Side-chain substitutions in an antibody Fv designed against a mycobacterial DUF2314 protein

The starting design was an antibody Fv, modelled with loops from both chains resting on a DUF2314 domain-containing protein from Mycobacterium.

The target sequence, which may be one domain of that protein, was: MLAAVFGAGSPVVPMMHDDALNAASQRARSKLPALRALFNNGLAPGGFLLLKAPFDAADGVREWMWVEVSSWTDDAITGFLVNEPASSLDLHAGQTVEVAESTVFDYMHKRSDGVIDGNETERLICSRLN

The starting heavy and light chains were: VH: EVKLLESGPGLVQPSQTLSLTCTVSGFSLTNYTVSWVRQPPGKGLEWIAAISGVGLTDYNSALKSRLSINRDTSKSQVFLKMNSLQTEDTAIYFCTRSEPMSPFAYWGPGTMVTVSS VL: DIQMTQSPPSLSASLGDKVTITCQASQDLIIFLAWYQQKPGKAPRQLIRYISIPYLGTPSRFSGSGSGRDFSFSISNVASEDIASYYCLQYFAGNTFGAGTKLEIK

Computed backbone of the complex, before any changes:
């Protein structure tokens, strides 16, 4: 589950649109103002904040990717791509990208003490595979 | 090019305070976590302390009461202070920078500190 | 605090061998485990992060695997340049290195 987020050898799982997934996304999106404040107050060593956002591949397929936040102002987010795209996107892991806050689908916050908050959409997708 | 370089006193006596400096180049301290890791002669690696790009700190719990990590971002320097030195604190002290997705990705060459009367 | 038990403390291999080093954590690390190489007199170098993802420049004969609390690092086709000490690192909560494994070529 988390291994797939960080590219640790899990198969790509197709995202299926439905009301439960959209509701999970809306809950995550409702936290964005608090997450922005959290990020801008600063993270302790070993902590990070990821945001899931869409990127459009050359073949017209939309790929949802995790971005580790490095800057968050108004409605503009800059960060690093977490892993390589599975599609023909001309992007690579570690590359700096910009994300509009309005397009954010989900978040994950790992605290330095090991507590992980968020990532509800991925947990929901993974529960369907069991 | 990312570089880190440690400097320190070399030889210190027990009960004294160790002061180490890590001078960095090729990046801004405001954007990355810098850590100290030590290695006693012939032994393994031990993480000591870290300071994040925004200045938040974390310490090895076993050493925390004797440690302070600080920085001067305008001089590109990170400082480690360790009080009440003992002979067991004899080690090579490394400065290291984490990278997004990669802990302790860049390392300095280390500086030897010997605690001896 | 998370304890890391690394074994063996040393091993001796012939050129071309496959060797395996293990680390066991006192709690589930999820994916927050890395492997480092340290050649004599040098600073450590990251080889593997997130259990199995190679760092840039890591030769393909180095691999990592495992889950939960049990992790392995393997070198296939051991070469003379692989003479080094190897360390696992947990970075789930704080940072703890394993005690290390010294690899020698016989």
């Amino acid at each position: 589950m988390l291994a797939a987020v960080f590219g640790a050898g899990s198969p790509v799982v197709p995202m299926m649109h439905d009301d439960a997934l959209n509701a999970a996304s809306q809950r995550a999106r409702s936290k964005l103002p608090a997450l922005r404040a959290l990020f801008n107050n600063g993270l302790a060593p070993g902590g990070f904040l990821l945001l899931k956002a869409p990127f459009d591949a050359a073949d017209g397929v939309r790929e949802w990717m995790w971005v580790e936040v490095s800057s968050w102002t108004d409605d503009a987010i800059t960060g690093f791509l977490v892993n390589e795209p599975a599609s023909s996107l001309d992007l690579h892991a570690g590359q700096t990208v910009e994300v509009a806050e309005s397009t954010v689908f989900d978040y994950m916050h790992k605290r330095s003490d090991g507590v992980i908050d968020g990532n509800e959409t991925e947990r929901l997708i993974c529960s369907r595979l069991n | 090019e990312v570089k880190l370089l440690e400097s320190g006193p070399g030889l210190v006596q027990p009960s004294q305070t160790l002061s180490l400096t890590c001078t960095v180049s090729g990046f801004s301290l405001t954007n990355y976590t810098v850590s100290w890791v030590r290695q006693p002669p012939g032994k393994g690696l031990e993480w000591i302390a870290a300071i994040s790009g925004v200045g938040l700190t974390d310490y090895n719990s076993a050493l925390k009461s004797r440690l302070s990590i600080n920085r001067d971002t305008s001089k590109s320097q990170v400082f480690l202070k360790m009080n009440s030195l003992q002979t067991e604190d004899t080690a090579i002290y490394f400065c290291t920078r984490s990278e997004p997705m990669s802990p302790f990705a860049y390392w300095g060459p280390g500086t030897m500190v010997t605690v001896s009367s | 605090d998370i304890q890391m038990t690394q074994s063996p403390p040393s091993l001796s291999a012939s050129l071309g061998d496959k060797v395996t080093i293990t680390c066991q954590a006192s709690q589930d690390l999820i994916i927050f485990l890395a492997w480092y190489q340290q050649k004599p007199g040098k600073a450590p170098r990251q080889l593997i992060r997130y259990i199995s993802i190679p760092y840039l420049g890591t030769p393909s004969r180095f691999s990592g695997s495992g889950s939960g609390r049990d992790f392995s690092f393997s070198i296939s086709n051991v070469a003379s340049e692989d003479i080094a000490s190897y360390y696992c690192l947990q970075y789930f909560a704080g940072n703890t290195f394993g005690a290390g494994t010294k690899l020698e070529i016989k």

Binder residues carry the prefix H: or L:, and target residues carry none. Numbering runs sequentially along each chain and follows no antibody scheme. All structures and effects described here came from computational prediction, and none was confirmed by experiment.

CDR-H2 lay along a target loop, with H:V54 on G42, H:L56 on A44, and H:A50, H:S52 and H:D58 around P45. H:S52 also hydrogen-bonded to the backbone of L43. In CDR-H3, H:P100 met F80 and H:M101 met V82. In CDR-L1, L:I30 and L:I31 covered the target's N-terminal residues L2, A3 and F6, while L:F32 lay against the strand residues F48 and K110. In CDR-L3, L:F92 touched G114 and bonded through its backbone to K110, and L:A93 sat against D113. Each mutant was compared with the parent sequence, meaning the best design up to that point.

The first substitution, L:F32M in CDR-L1, was predicted to be neutral. Methionine kept the contact with F48 but gave up the one with K110. Elsewhere, H:S52 lost its hydrogen bond and H:M101 left V82, while L:I31 and L:I53 reached V82 and L:I53 also met A93. These gains and losses may have cancelled, and the parent sequence was retained.

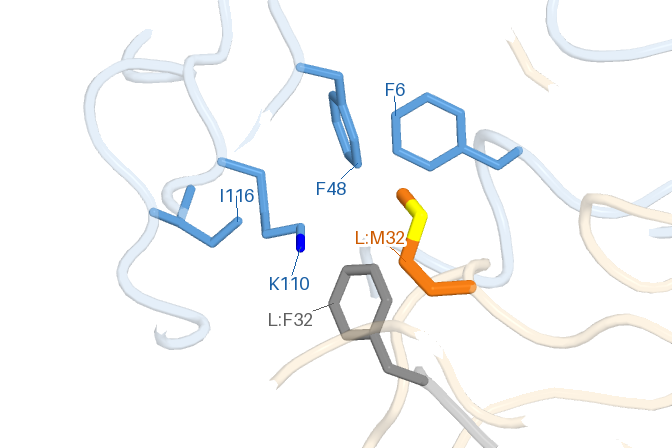
L:F32M is shown with F6, F48, K110 and I116, with the old side chain gray, the new one orange and target residues blue, as in all close-ups. The close-ups each come from a single predicted structure, whose polar contacts are dashed; only those that persist from model to model count as bonds in the text.

L:I30G, in the same loop, left the modelled interface about where it was. Isoleucine had rested on L2, whereas glycine, having no side chain, only grazed it. That hydrophobic contact apparently contributed little, and the substitution was not kept.

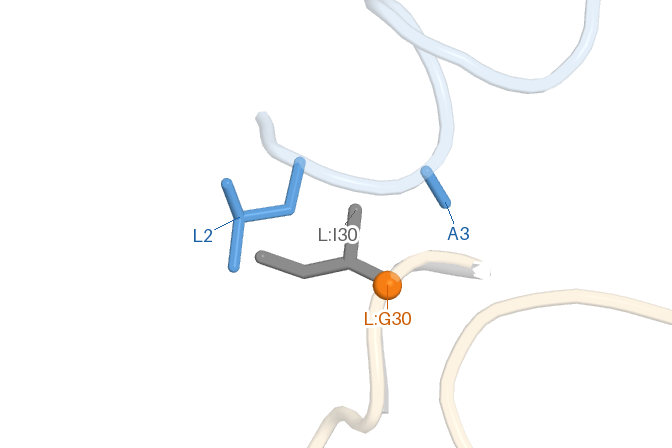
L:I30G is shown near L2 and A3, with the old binder laid onto the new pose.

With H:D58N in CDR-H2, the modelled interface deteriorated sharply. Aspartate had lain against P45, but the mutant could not be placed on the target with confidence. Asparagine is almost the same size, so the negative charge or the hydrogen-bonding pattern of aspartate may have mattered. The contact with proline did not itself explain so large an effect.

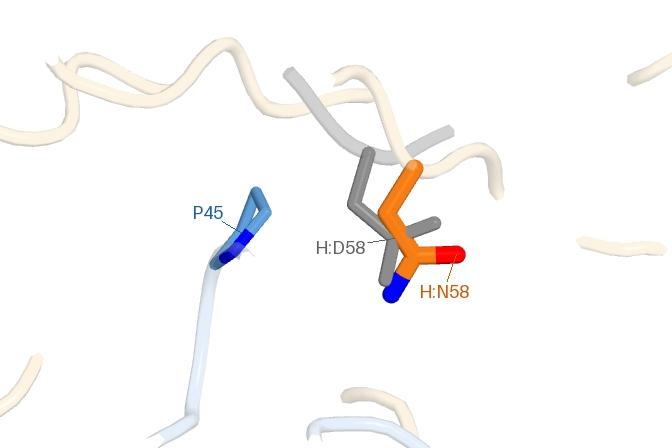
H:D58N is shown beside P45.

H:S52K, also in CDR-H2, was predicted to be strongly deleterious. The small serine had fitted against P45 and bonded to the L43 backbone, whereas the lysine mutant yielded no reliable binding arrangement. A long, charged side chain probably could not be accommodated so close to the target loop.

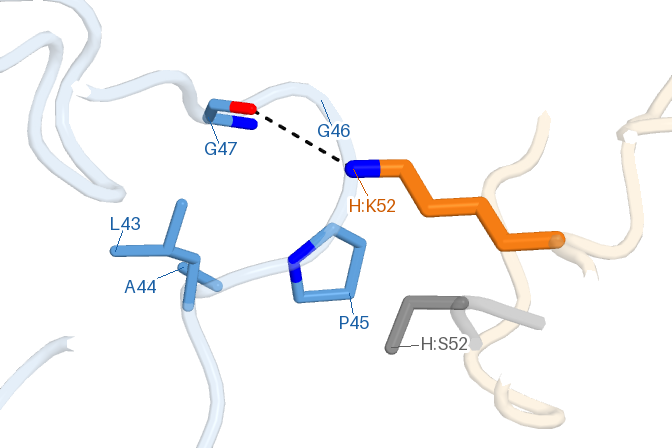
H:S52K is shown with the target segment from L43 to G47.

The L:I30L mutant came out level with the parent sequence in the prediction. Leucine preserved the contact with L2 and also reached I116, yet it earned no place in the design. Together with the glycine result, this suggested that position 30 was tolerant in the starting loop.

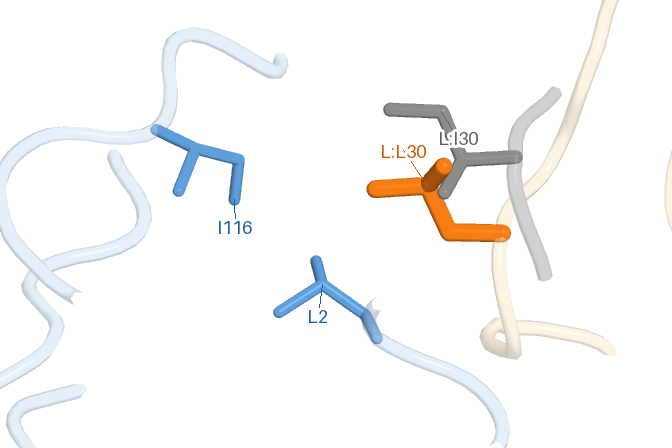
L:I30L is shown with L2 and I116.

In CDR-L2, L:I53Y was predicted to make no appreciable difference. Isoleucine had only brushed F6, while tyrosine lay against F6 and G7 and hydrogen-bonded to the backbone of A3. New contacts need not bring a net gain, since burying a hydroxyl also costs it its bonds to water. Isoleucine stayed.

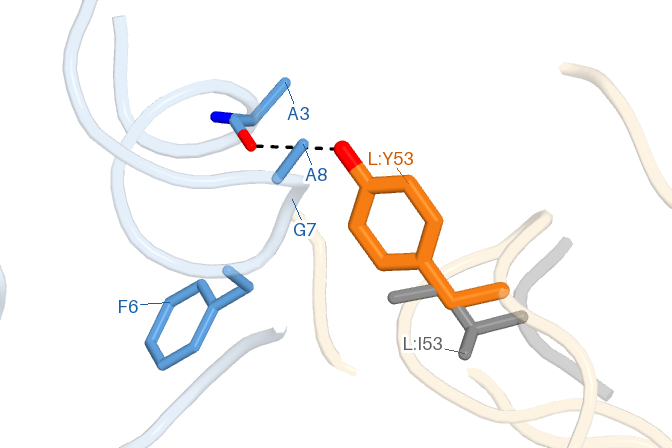
L:I53Y is shown with A3, F6, G7 and A8.

L:F92D, in CDR-L3, came out behind in the prediction. The hydrogen bond to K110 survived, as it used the binder's backbone, but the packing against G114 disappeared. A small carboxylate was presumably a poor replacement for a nonpolar ring here, even with a target lysine nearby.

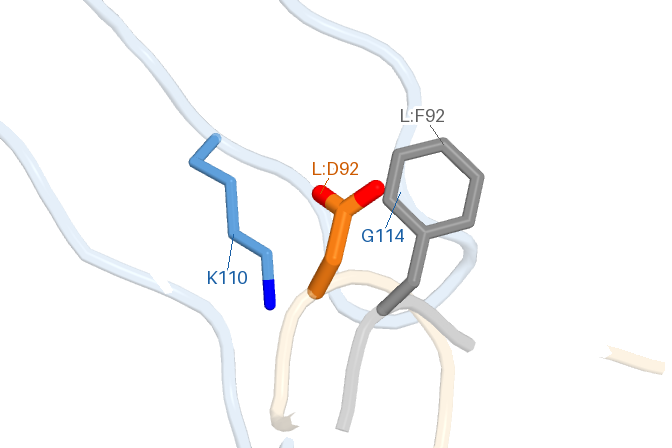
L:F92D is shown with K110 and G114.

For L:S52M in CDR-L2, the predicted effect was neutral. Serine had scarcely reached A8, and methionine made proper contact with it, while on the other chain H:S52 lost its bond to L43. Covering this small loop residue brought no evident net benefit, so the starting design remained the parent sequence.

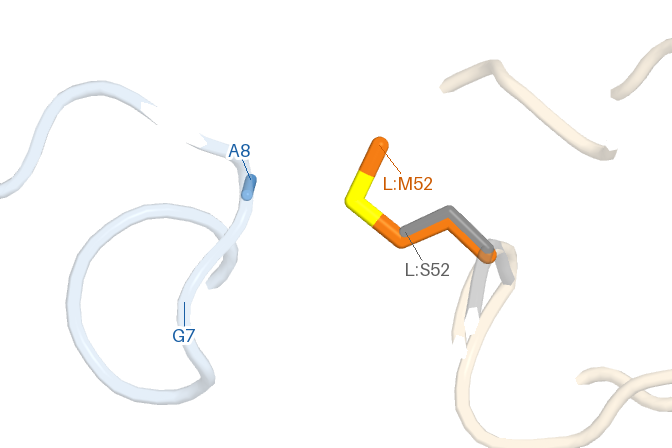
L:S52M is shown near G7 and A8, with the old binder laid onto the new pose.

Back in CDR-H2, H:S52W fell far behind in the prediction. In place of serine's close fit to L43 and P45, there was no trustworthy model of the complex. Tryptophan and lysine differ greatly in chemistry but are both much larger than serine, which pointed to lack of room as the shared problem.

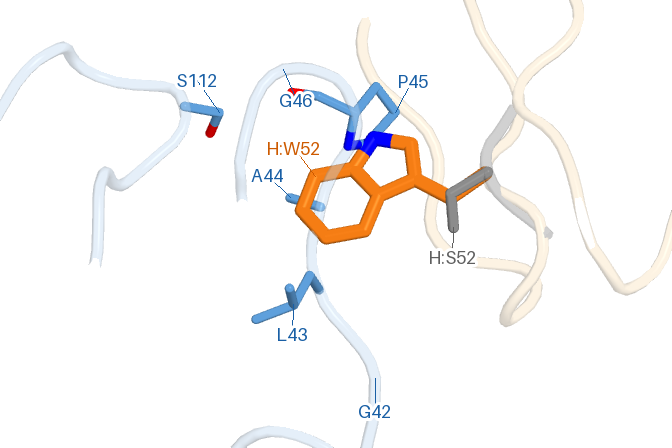
H:S52W is shown with G42 to G46 and S112, with the mutant laid onto the earlier design's pose.

With L:I31P in CDR-L1, the modelled interface improved. Isoleucine had touched A3 and F6, and proline kept only F6, but contacts formed elsewhere: L:I53 met A93, L:Y91 met F48, and L:G94 made a backbone-to-backbone hydrogen bond with S112. Proline restricts the backbone and may have shaped the loop so that the light chain seated better. The bond from H:S52 to L43 was lost, suggesting that it was dispensable. This mutant became the parent sequence.

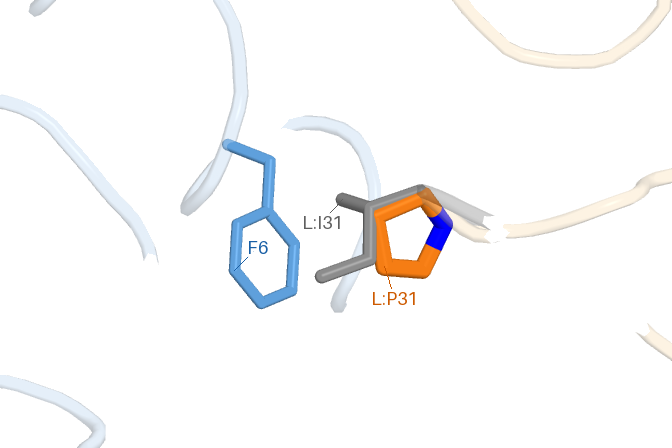
L:I31P is shown against F6, with the old binder laid onto the new pose.

L:I30G was then tried alongside the new proline and was predicted to be beneficial. As before, removing the isoleucine left almost no contact with L2, so the local contacts did not explain the gain. Glycine may have allowed a backbone conformation that suited the adjacent proline. The same substitution had been neutral earlier, a reminder that an effect can depend on its background. The parent sequence now carried both L:I30G and L:I31P.

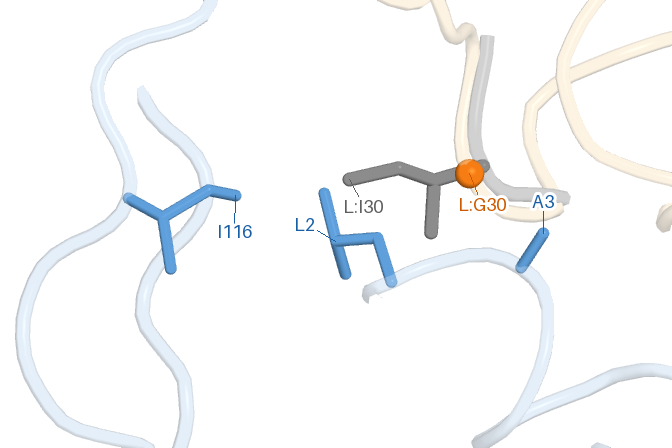
L:I30G is shown with L2, A3 and I116.

L:F92Y caused the modelled interface to deteriorate severely. In the current parent sequence, the phenylalanine lay among L2, K110, G114 and I116. Tyrosine kept the backbone bond to K110, still touched G114 and added a hydrogen bond to the G114 backbone, but lost its packing against L2, K110 and I116. Further away, H:M101 lost its backbone bond to E68 and its contact with G94, and L:I53 left V82. Satisfying the hydroxyl may have displaced the ring and shifted the whole pose. As with aspartate, adding polarity here came with a loss of nonpolar packing.

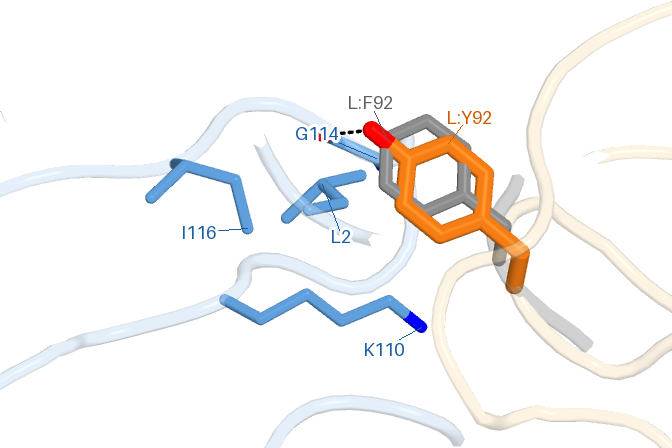
L:F92Y is shown with L2, K110, G114 and I116.

In CDR-H3, H:P100I was predicted to be deleterious. Isoleucine retained proline's contact with F80 and added S70, and L:I53 gained a contact with G94. The added contacts did not account for the decline, but proline's hold on the loop conformation may have been worth more than the extra surface.

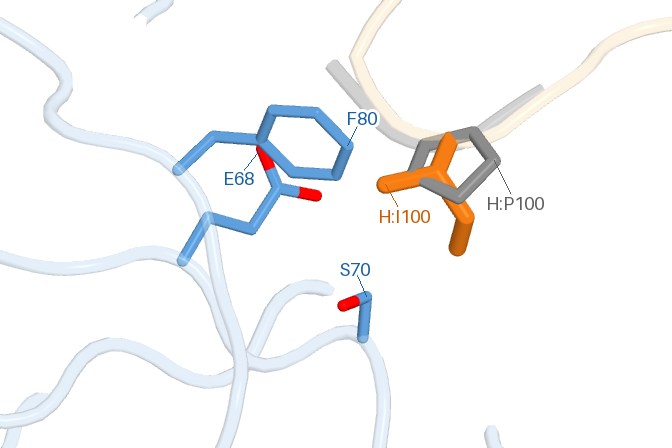
H:P100I is shown with E68, S70 and F80.

The L:A93R mutant, altered in CDR-L3, came out a long way behind in the prediction. Both alanine and arginine lay against D113, and no salt bridge appeared despite the opposite charges. The contacts left the cause unclear, though a bulky side chain may have been hard to fit beside the target's S112 to G114 turn.

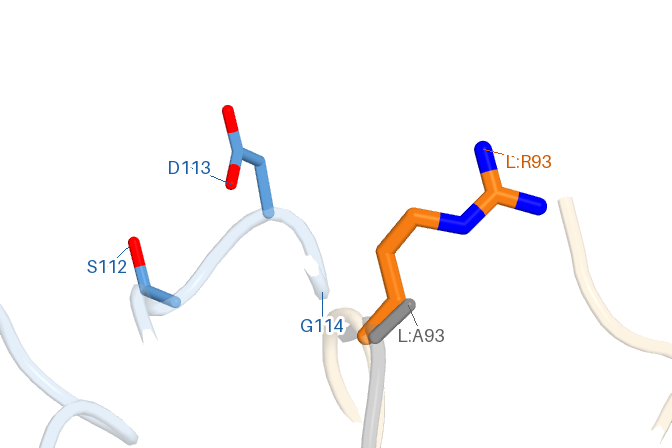
L:A93R is shown with S112, D113 and G114.

H:P100F was predicted to be highly deleterious. The ring extended from F80 to E68 and S70. H:S52 regained its bond to L43, L:P31 reached L2 and L:F32 reached F6, but L:I53 left V82, L:Y91 left F48 and L:F92 left L2. This reshuffling suggested that the larger residue disturbed the seating of the Fv. Both replacements at this position sacrificed proline's rigidity and compactness, and the bulkier one fared worse.

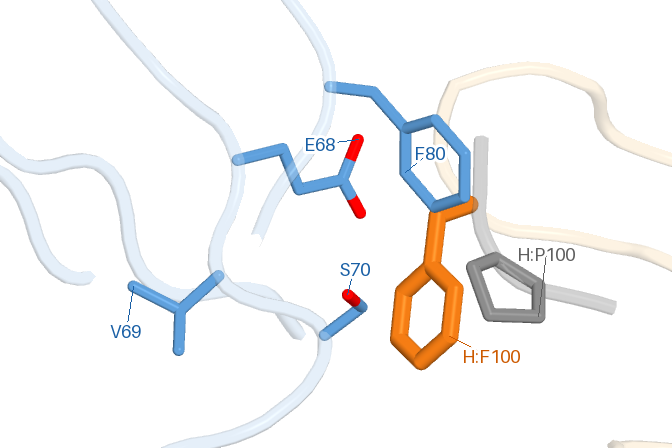
H:P100F is shown with E68, V69, S70 and F80.

L:F32W, in CDR-L1, came out ahead in the prediction. Tryptophan kept the contacts that phenylalanine had made with F48 and K110 and extended to I116. Its broader ring probably covered more of the nonpolar surface formed by these strand residues, including the hydrocarbon part of the lysine. Methionine's neutral result in the starting design suggested that the site tolerated other hydrophobic shapes. The tryptophan was kept.

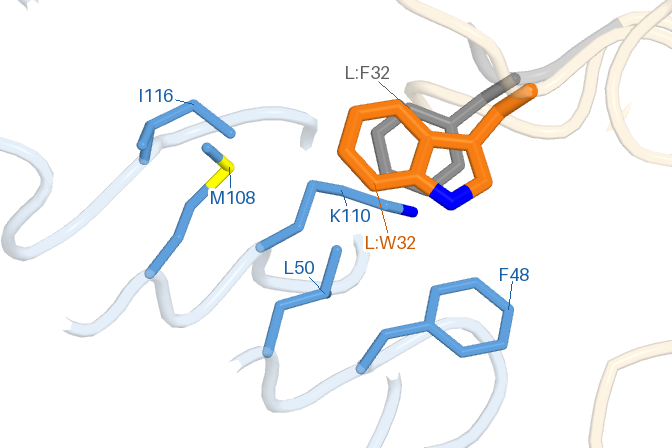
L:F32W is shown with F48, L50, M108, K110 and I116.

The best design overall therefore combined L:I30G, L:I31P and L:F32W, all in CDR-L1. It was far ahead of the start in the prediction, and its interface was modelled with confidence.

Its sequences were: VH: EVKLLESGPGLVQPSQTLSLTCTVSGFSLTNYTVSWVRQPPGKGLEWIAAISGVGLTDYNSALKSRLSINRDTSKSQVFLKMNSLQTEDTAIYFCTRSEPMSPFAYWGPGTMVTVSS VL: DIQMTQSPPSLSASLGDKVTITCQASQDLGPWLAWYQQKPGKAPRQLIRYISIPYLGTPSRFSGSGSGRDFSFSISNVASEDIASYYCLQYFAGNTFGAGTKLEIK

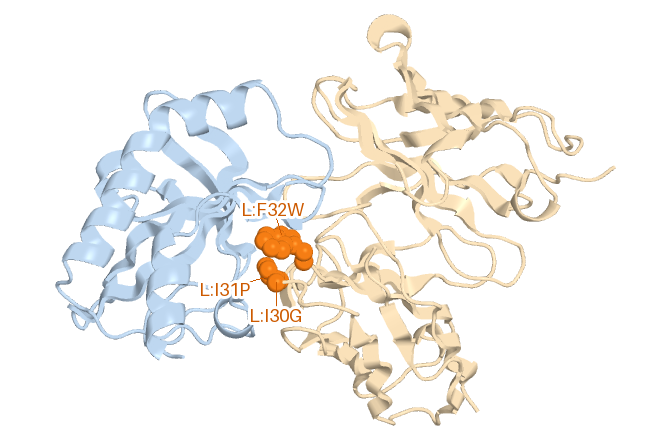
The whole final complex is shown with the target pale blue, the binder pale orange and the side chains that differ from the start as orange spheres.

For this target, the predictions favored nonpolar rings over the patch formed by F48, K110, G114 and I116, with tryptophan at L:32 and phenylalanine at L:92. L:Y91 added packing on F48, and the CDR-L3 backbone supplied hydrogen bonds to K110 and S112. Near the target's N-terminus, they favored proline at L:31 against F6, paired with glycine at L:30. On the heavy chain, they favored keeping a small serine at H:52 and aspartate at H:58 beside P45, and a compact proline at H:100 on F80. H:M101 and L:Y50 also bonded to E68 in the final model, although neither was varied.

The changes to avoid, according to the predictions, were large side chains at H:52 or H:100, asparagine at H:58, polar groups at L:92 and arginine at L:93. Reaching from CDR-L2 toward the stretch from A3 to A8 brought no net gain. Added contacts alone were a poor guide, and the favored design paired close nonpolar packing with residues that appeared to set the shape of the loops.